# Fitting a nanobody to a helix-turn-helix regulator

The starting design is a 121-residue nanobody with no reliably predicted position on its target, a helix-turn-helix transcriptional regulator from Pseudoalteromonas. Every structure and outcome here is computed by a structure prediction model, and none has been measured.

Target sequence, possibly one domain of the protein: MNINKDLLGIISTSKGAASIVKRKLDKKGINSSIAAHKIGVNPSTLSRFFNGSDLSISLAAKLSHHFGFDVETLFNLEAQKKAHAAKKLNID

Starting nanobody: QVQLQESGGGLVQAGGSLRLSCTYSGQTYIILTAGWFRQAPGKERETVATIVIDDGRTQYADAVKGRFTISRDNAKDTVYLEMNSLKPEDTAVYYCASLSLGGGGKRELNWGQGTQVTVSS

In silico complex, binder last:
């Protein structure tokens, strides 16, 4: 019917918070090793997040505190990722 | 607040091609989807093409399938519309729009000012 519905109809993202966090850090010149050190996590923890692991409450809080990400926005992105995955499943 | 700037419109002969660009800036928000929309005189604004920014999924209006291609370059914060095999009925003001998440996870819809595309026979 209208333009807003067309945009809203494809609002589920497949990649969630990880892609947005990585893109914003890359634009600031902050690689994942520097980011992990700055927020106080094992580099493998951040690497797993960027490679598809779910966003934990602890990691979201650290990203918010150290880099200013909005926690609600991060978890909205994660919810969209899960919704996209659910819609893609072949359920007969 | 996300700002959108269109460019690339103009006058072209039928059968010709144009490439529209939409650059978004002011990125305190997360852009989720973007699209191109058009409005001919006396008609309602209609969807031309949409794209999901993070994975590149697209949708097209039937009238433009096979002739138009929407794409994005996330490094340049830009969405494109490649318009080929243009017809006089493609004449319209073309608008870029985006849906973003702002503070507190609120969805915001933003529009560009539009760029005129005129296709002469």
């Amino acid at each position: 019917m209208n333009i807003n519905k067309d945009l809203l109809g494809i609002i589920s993202t497949s990649k969630g918070a990880a892609s947005i966090v990585k893109r914003k850090l890359d634009k600031k010149g902050i690689n994942s090793s520097i980011a992990a050190h700055k927020i106080g996590v094992n580099p493998s923890t951040l690497s797993r997040f960027f490679n598809g692991s779910d966003l934990s409450i602890s990691l979201a809080a650290k990203l918010s505190h150290h880099f200013g990400f909005d926690v609600e926005t991060l978890f909205n992105l994660e919810a969209q990722k899960k919704a996209h995955a659910a819609k893609k499943l072949n359920i007969d | 607040q996300v700002q959108l700037q269109e460019s690339g419109g103009g006058l072209v002969q039928a059968g010709g091609s144009l490439r529209l660009s939409c650059t978004y800036s002011g990125q305190t928000y997360i852009i989720l989807t973007a699209g191109w929309f058009r409005q001919a005189p006396g008609k309602e604004r209609e969807t031309v093409a949409t794209i999901v920014i993070d994975d590149g999924r697209t949708q097209y209006a039937d009238a433009v399938k096979g002739r138009f291609t929407i794409s994005r370059d996330n490094a340049k914060d830009t969405v494109y519309l490649e318009m080929n095999s243009l017809k006089p009925e493609d004449t319209a003001v073309y608008y870029c729009a985006s849906l973003s998440l702002g503070g507190g996870g609120k969805r915001e819809l933003n529009w560009g000012q539009g760029t005129q595309v005129t296709v002469s026979s």

Residues are numbered sequentially along each chain, without an antibody numbering scheme. Each round makes replacements in the parent, the best nanobody so far, and is judged against it.

## CDR1 and CDR3 at the target's helices

What happens when Thr33 changes to Arg in CDR1, the first binding loop? The replacement is predicted to improve binding and is kept. The nanobody now takes up a defined position, with Arg33 against target Leu7. Arginine's long hydrocarbon stem may reach a nonpolar surface that threonine cannot.

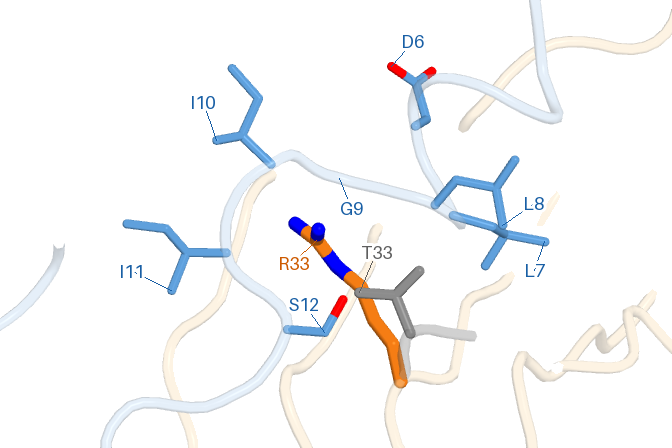
Thr33 to Arg near target Asp6, Leu7 and Ile11, with the old side chain gray, the new one orange and target residues blue. The close-ups each come from a single predicted structure, whose polar contacts are dashed; the text counts only contacts that most of the models share.

How does Gly104 to Leu, in CDR3, fare? It comes out behind in the prediction and is dropped. The glycine grazes target Gly68 and Asp70, whereas with leucine the nanobody has no dependable placement. This spot may need glycine's small size or backbone freedom.

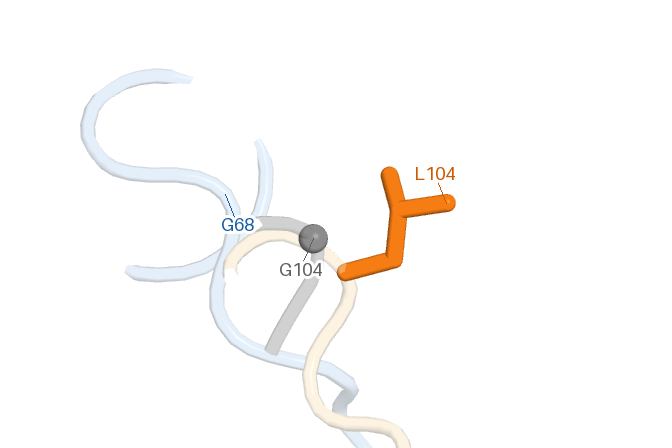
Gly104 to Leu near target Gly68, with the variant laid onto the parent's pose.

What comes of pairing Ile30 to Val with Arg107 to Tyr? The pair outperforms the parent in silico and is carried forward. Ile30 lies against target Ile20, Arg23 and Lys24, while the smaller Val30 keeps Ile20 and meets Thr73 and Leu77, a less charged setting. Tyr107 brushes target Gln80, as the arginine does, and also Asn76.

Elsewhere, binder Leu32 and Val52 settle against target Thr13, which loses its hydrogen bond to binder Asp54, and binder Arg57 bonds to the backbone of target Ser12. Neither replacement can be credited alone.

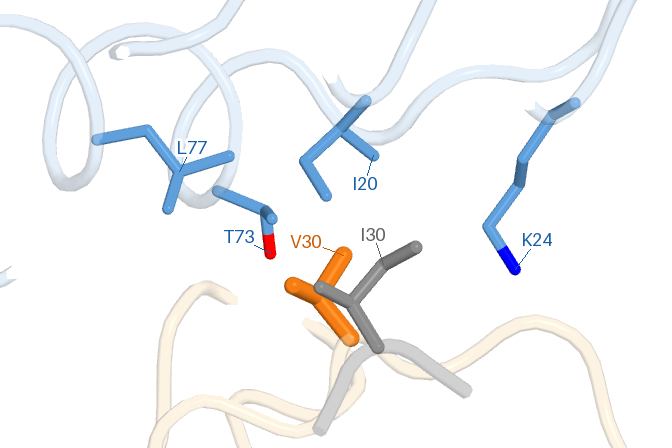
Ile30 to Val among target Ile20, Lys24, Thr73 and Leu77, with the old binder laid onto the new pose.

Does Ser98 to Thr, one added methyl group in CDR3, matter? It is predicted to impair binding severely, so serine stays. Its light touch on target Leu7 disappears, along with binder Asn74's contact with target Arg23 and binder Gly105's backbone hydrogen bond to target Asp70. Such scattered losses suggest that the branched side chain disturbs how the loop sits.

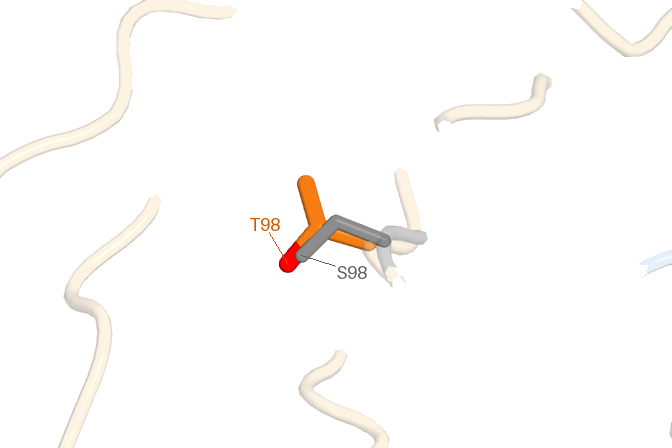
Ser98 to Thr, with no target residue close enough to be drawn.

What if CDR3 takes Leu101 to Asn, Gly105 to Glu, Tyr107 to Phe and Leu109 to Phe together? The variant comes out far behind in the prediction and is discarded. In the parent, Leu101 rests on target Thr73, Asn76 and Leu77, Gly105 bonds to target Asp70, Tyr107 skims target Asn76 and Gln80, and Leu109 leans on target Leu7. The variant cannot be placed reliably. Lost nonpolar contact at 101 or an acid near target Asp70 could contribute, but the effects cannot be separated.

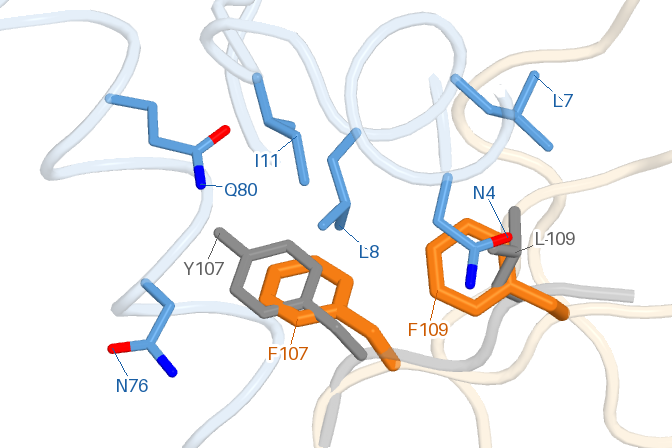
Leu109 to Phe and Tyr107 to Phe, with target residues including Leu7, Asn76 and Gln80.

What does Gly103 to Arg do in the same loop? It is predicted to boost binding and joins the parent. Both residues only graze target Asp70. Binder Tyr29 and Asn74 gain backbone hydrogen bonds to target Lys24 and Lys27, respectively, while binder Phe37 and Arg45 leave target Ile3 and binder Leu109 loosens from target Leu7. Attraction between arginine and aspartate may help, though the local contacts do not explain the gain.

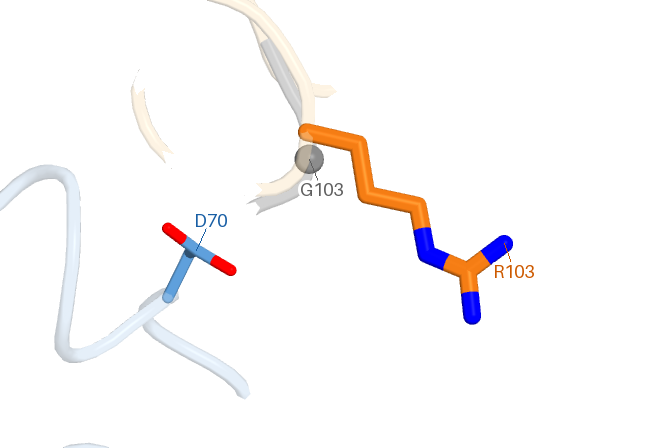
Gly103 to Arg beside target Asp70.

## CDR2 and the target loop around Ser14

How does the design respond to Asp55 to Thr in CDR2? It underperforms badly in silico, and aspartate is retained. Asp55 hydrogen-bonds to target Ser14, and with threonine no trustworthy arrangement emerges. Threonine can form hydrogen bonds too, but probably lacks the reach or charge that suits this site.

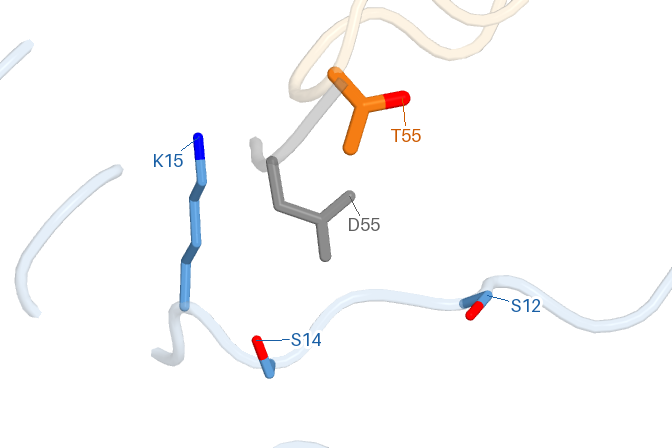
Asp55 to Thr near target Ser12, Ser14 and Lys15.

What follows from combining Val52 to Ala, Gly105 to Ser, Lys106 to Arg and Glu108 to Ser? The set is predicted to diminish binding greatly and is not kept. Ala52 gives up valine's contact with target Thr13 and merely brushes Ser12. Ser105 bonds to the backbone of target Glu72 and Thr73 and rests on Asn76, while Arg106 and Ser108 find no lasting partner.

Binder Val30, Leu32 and Arg33 lose target Thr73, Thr13 and Ile11, respectively. New contacts with target Ser12 and Ile3 apparently fail to compensate, though no single replacement can be blamed.

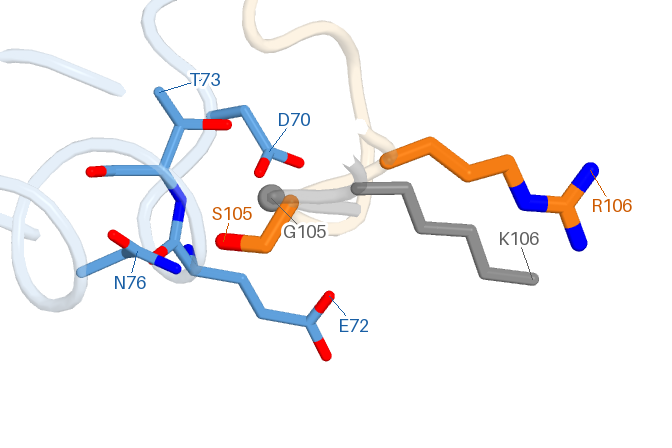
Gly105 to Ser and Lys106 to Arg, with target Asp70, Glu72, Thr73 and Asn76.

## The target's N-terminal helix and the surface around Thr73

Does moving a branch point, with Leu99 to Ile, make a difference? Predicted binding is essentially unchanged, and the parent keeps leucine. The side chain trades target Ile3 and Ile10 for Leu7 and Leu8, while the binder's framework residues Phe37, Arg45 and Trp111 gather on target Ile3. One set of nonpolar contacts seems to stand in for another.

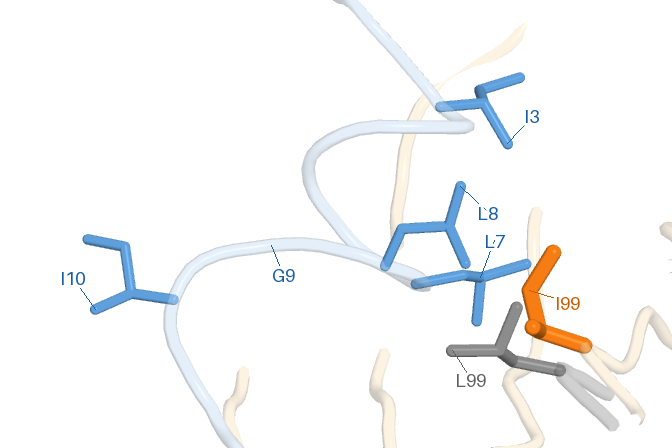
Leu99 to Ile among target Ile3, Leu7, Leu8 and Ile10.

And what of Gly105 to Asn? It falls far behind in the prediction, so glycine remains. Where glycine only skims the target, asparagine presses on target Glu72 and hydrogen-bonds to Thr73. However, the nanobody shifts: despite gains at target Ile3 and Thr13, its Tyr29 loses the bond to target Lys24 and its Val30 leaves target Thr73 and Leu77. The new local bonds appear to cost CDR1 its fit.

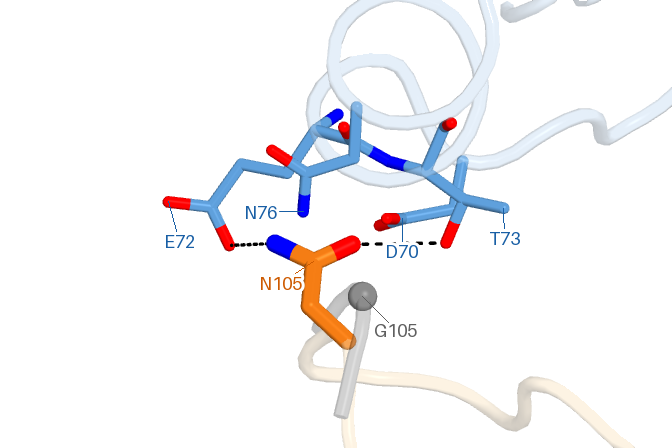
Gly105 to Asn beside target Asp70, Glu72, Thr73 and Asn76.

How do Tyr29 to Phe, Ile31 to Val, Leu99 to Ile and Glu108 to Ser fare together? They come out ahead in the prediction, and all four are adopted. Phe29 preserves the bond to target Lys24, which uses the binder's backbone and needs no hydroxyl. Position 31 has no steady target partner either way, and Ser108 drops a faint contact with target Met1. Ile99 again moves onto target Leu7 and Leu8. Since that replacement is neutral alone, the gain presumably involves the others, in a way the contacts do not reveal.

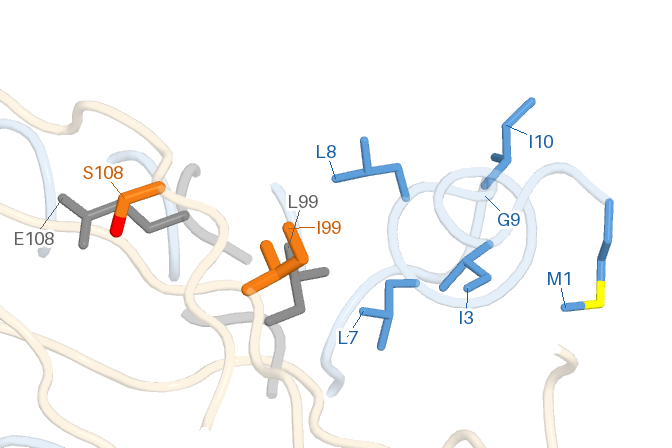
Leu99 to Ile and Glu108 to Ser, with target residues including Met1, Ile3, Leu7 and Leu8.

## Around target Ser12 and Leu77

What happens with Arg57 to Lys, which preserves the positive charge? Binding is predicted to be sharply impaired, and arginine stays. Its hydrogen bond to the backbone of target Ser12 vanishes. Binder Leu32 and Val52 also leave target Thr13, and target Ile11 passes from binder Arg33 to Ile99 and Tyr107. Arginine's longer reach and flat array of hydrogen-bond donors probably matter more than charge alone.

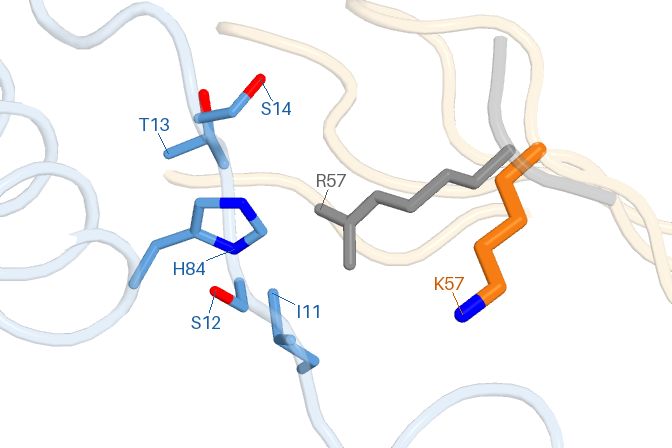
Arg57 to Lys near target Ile11, Ser12, Thr13, Ser14 and His84.

Where do Arg33 to Asn, Ile53 to Arg, Leu101 to Phe and Leu109 to Ile lead? This variant underperforms by a wide margin in silico and is set aside. In the parent, Arg33 bonds to the backbone of target Asp6 and lies along Leu7 and Ile11, while Leu101 covers target Thr73, Asn76 and Leu77. Binder Ile53 and Leu109 make only glancing contacts. The variant has no credible position, perhaps because two well-engaged side chains change at once.

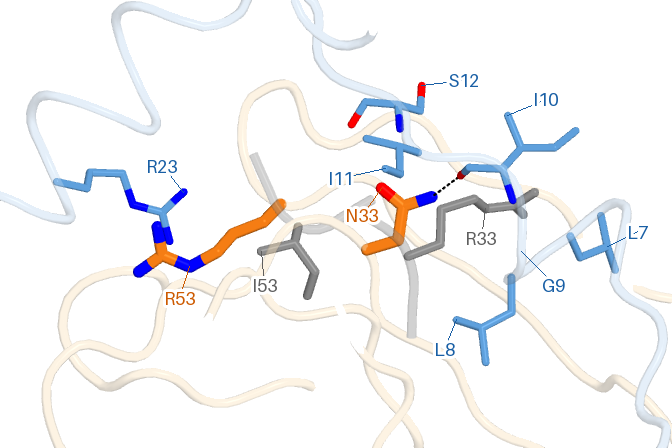
Arg33 to Asn and Ile53 to Arg, with target residues including Leu7, Ile11 and Arg23.

What does Leu101 to Val do on its own? It is predicted to diminish binding substantially, so leucine is kept. Valine holds target Thr73 but misses Asn76 and Leu77. Binder Leu32 moves from target Thr13 to Leu77, and binder Val30 loses target Thr73 and Leu77. Being nonpolar seems insufficient here without leucine's length and shape.

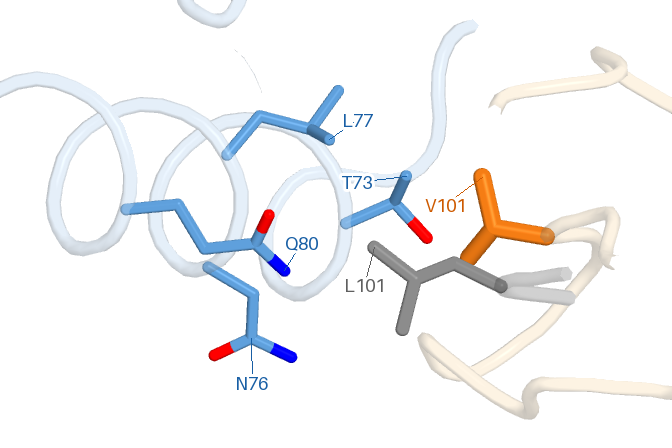
Leu101 to Val facing target Thr73, Asn76, Leu77 and Gln80.

## The CDR3 glycines and the end of CDR1

How does Gly105 to Ser behave by itself? It comes out about level in the prediction and is not adopted. Glycine's backbone bond to target Asp70 gives way to contact with Glu72 and a hydrogen bond to Asn76, while binder Val30 loses target Thr73. The trade looks even, which suggests that serine alone does not account for the earlier setback that includes it.

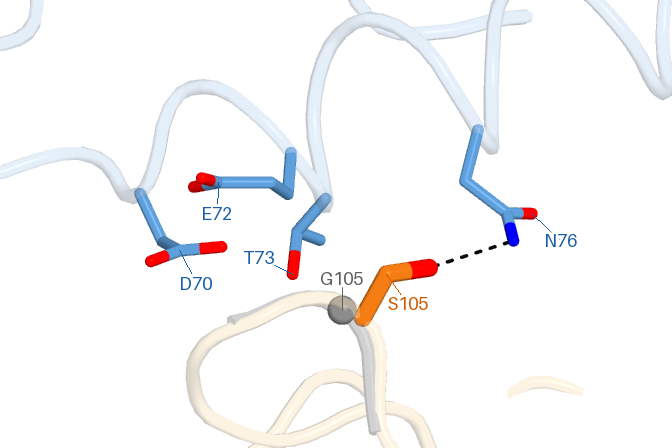
Gly105 to Ser near target Asp70, Glu72, Thr73 and Asn76.

What does an aromatic ring do in Arg33 to Tyr? The variant trails far behind in the prediction, leaving arginine in place. Tyrosine rests on target Leu7 and Ile10 but lacks arginine's Ile11 contact and its bond to the Asp6 backbone. Binder Val30 also loses target Thr73 and Leu77. This site seems to favor a flexible stem ending in hydrogen-bond donors over a rigid ring.

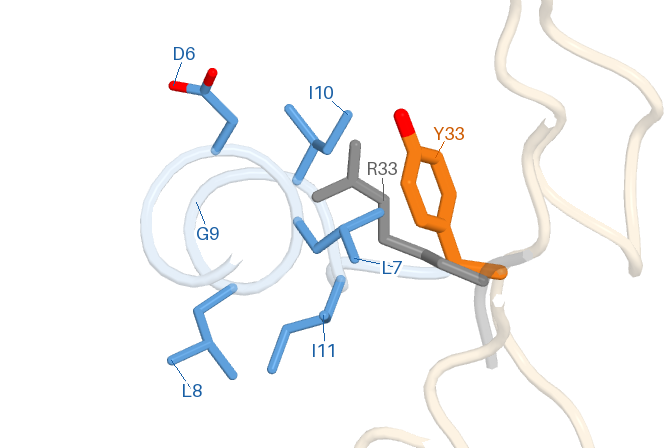
Arg33 to Tyr beside target Asp6, Leu7, Ile10 and Ile11.

What is the effect of Gly104 to Arg? It is predicted to impair binding heavily and is rejected. The backbone bond to target Asp70 survives, but arginine adds no salt bridge, and binder Arg33 loses target Ile11. These contacts hardly explain so large a drop. As leucine also does poorly here, the loop may depend on a backbone shape that glycine adopts most easily.

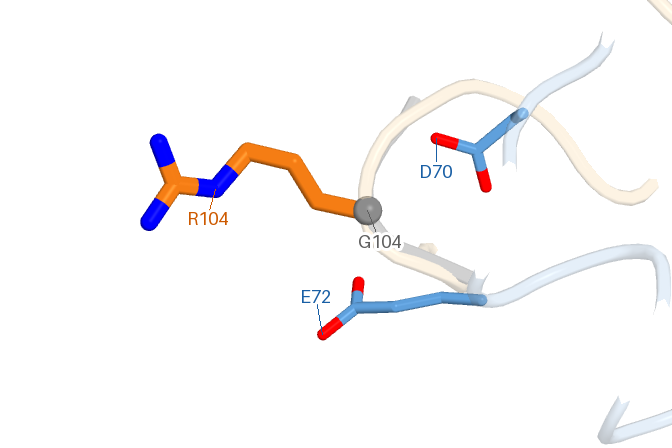
Gly104 to Arg near target Asp70 and Glu72.

How does Leu32 to Tyr turn out? It greatly underperforms the parent in silico, and leucine remains. Leu32 nestles against target Thr13, whereas the tyrosine variant has no well-defined seat. The larger, polar-tipped ring may not fit beside this target loop.

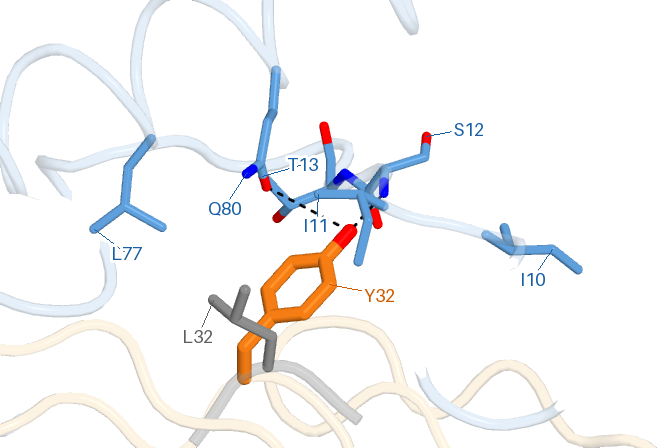
Leu32 to Tyr with target residues including Ile11, Thr13, Leu77 and Gln80.

## The interface as a whole

The best design carries Tyr29 to Phe, Ile30 to Val, Ile31 to Val, Thr33 to Arg, Leu99 to Ile, Gly103 to Arg, Arg107 to Tyr and Glu108 to Ser. It comes out far ahead of the start in the prediction, with moderate confidence in its modelled interface.

Its sequence is: QVQLQESGGGLVQAGGSLRLSCTYSGQTFVVLRAGWFRQAPGKERETVATIVIDDGRTQYADAVKGRFTISRDNAKDTVYLEMNSLKPEDTAVYYCASISLGRGGKYSLNWGQGTQVTVSS

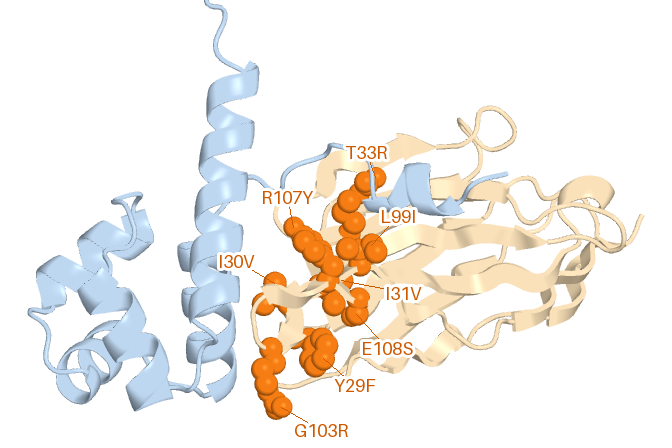
The whole final complex, with the target pale blue, the binder pale orange and side chains that differ from the start as orange spheres.

The predictions favor closely sized nonpolar side chains on the target's helices. Binder Val30 bridges target Ile20, Thr73 and Leu77, and binder Leu101 spans target Thr73, Asn76 and Leu77. Binder Ile99, Phe37 and Trp111 cover the patch formed by target Ile3, Leu7 and Leu8, with leucine and isoleucine about equal at 99 when compared directly.

From target Asp6 to Lys15, they favor polar groups with particular reach: binder Arg33 and Arg57 bonding to the target backbone at Asp6 and Ser12, and binder Asp55 bonding to target Ser14. Between these, the binder's aliphatic Leu32 and Val52 rest on target Thr13. Near target Asp70, they prefer arginine at binder position 103, glycine at 104, and glycine or serine at 105.

What the predictions discourage is extra bulk at binder positions 98 and 104, anything as large as asparagine at 105, tyrosine at 32 or 33, a shorter side chain at 101, threonine at 55 and lysine at 57. They give little reward for a new local contact when it comes with CDR1 slipping from its place on the target.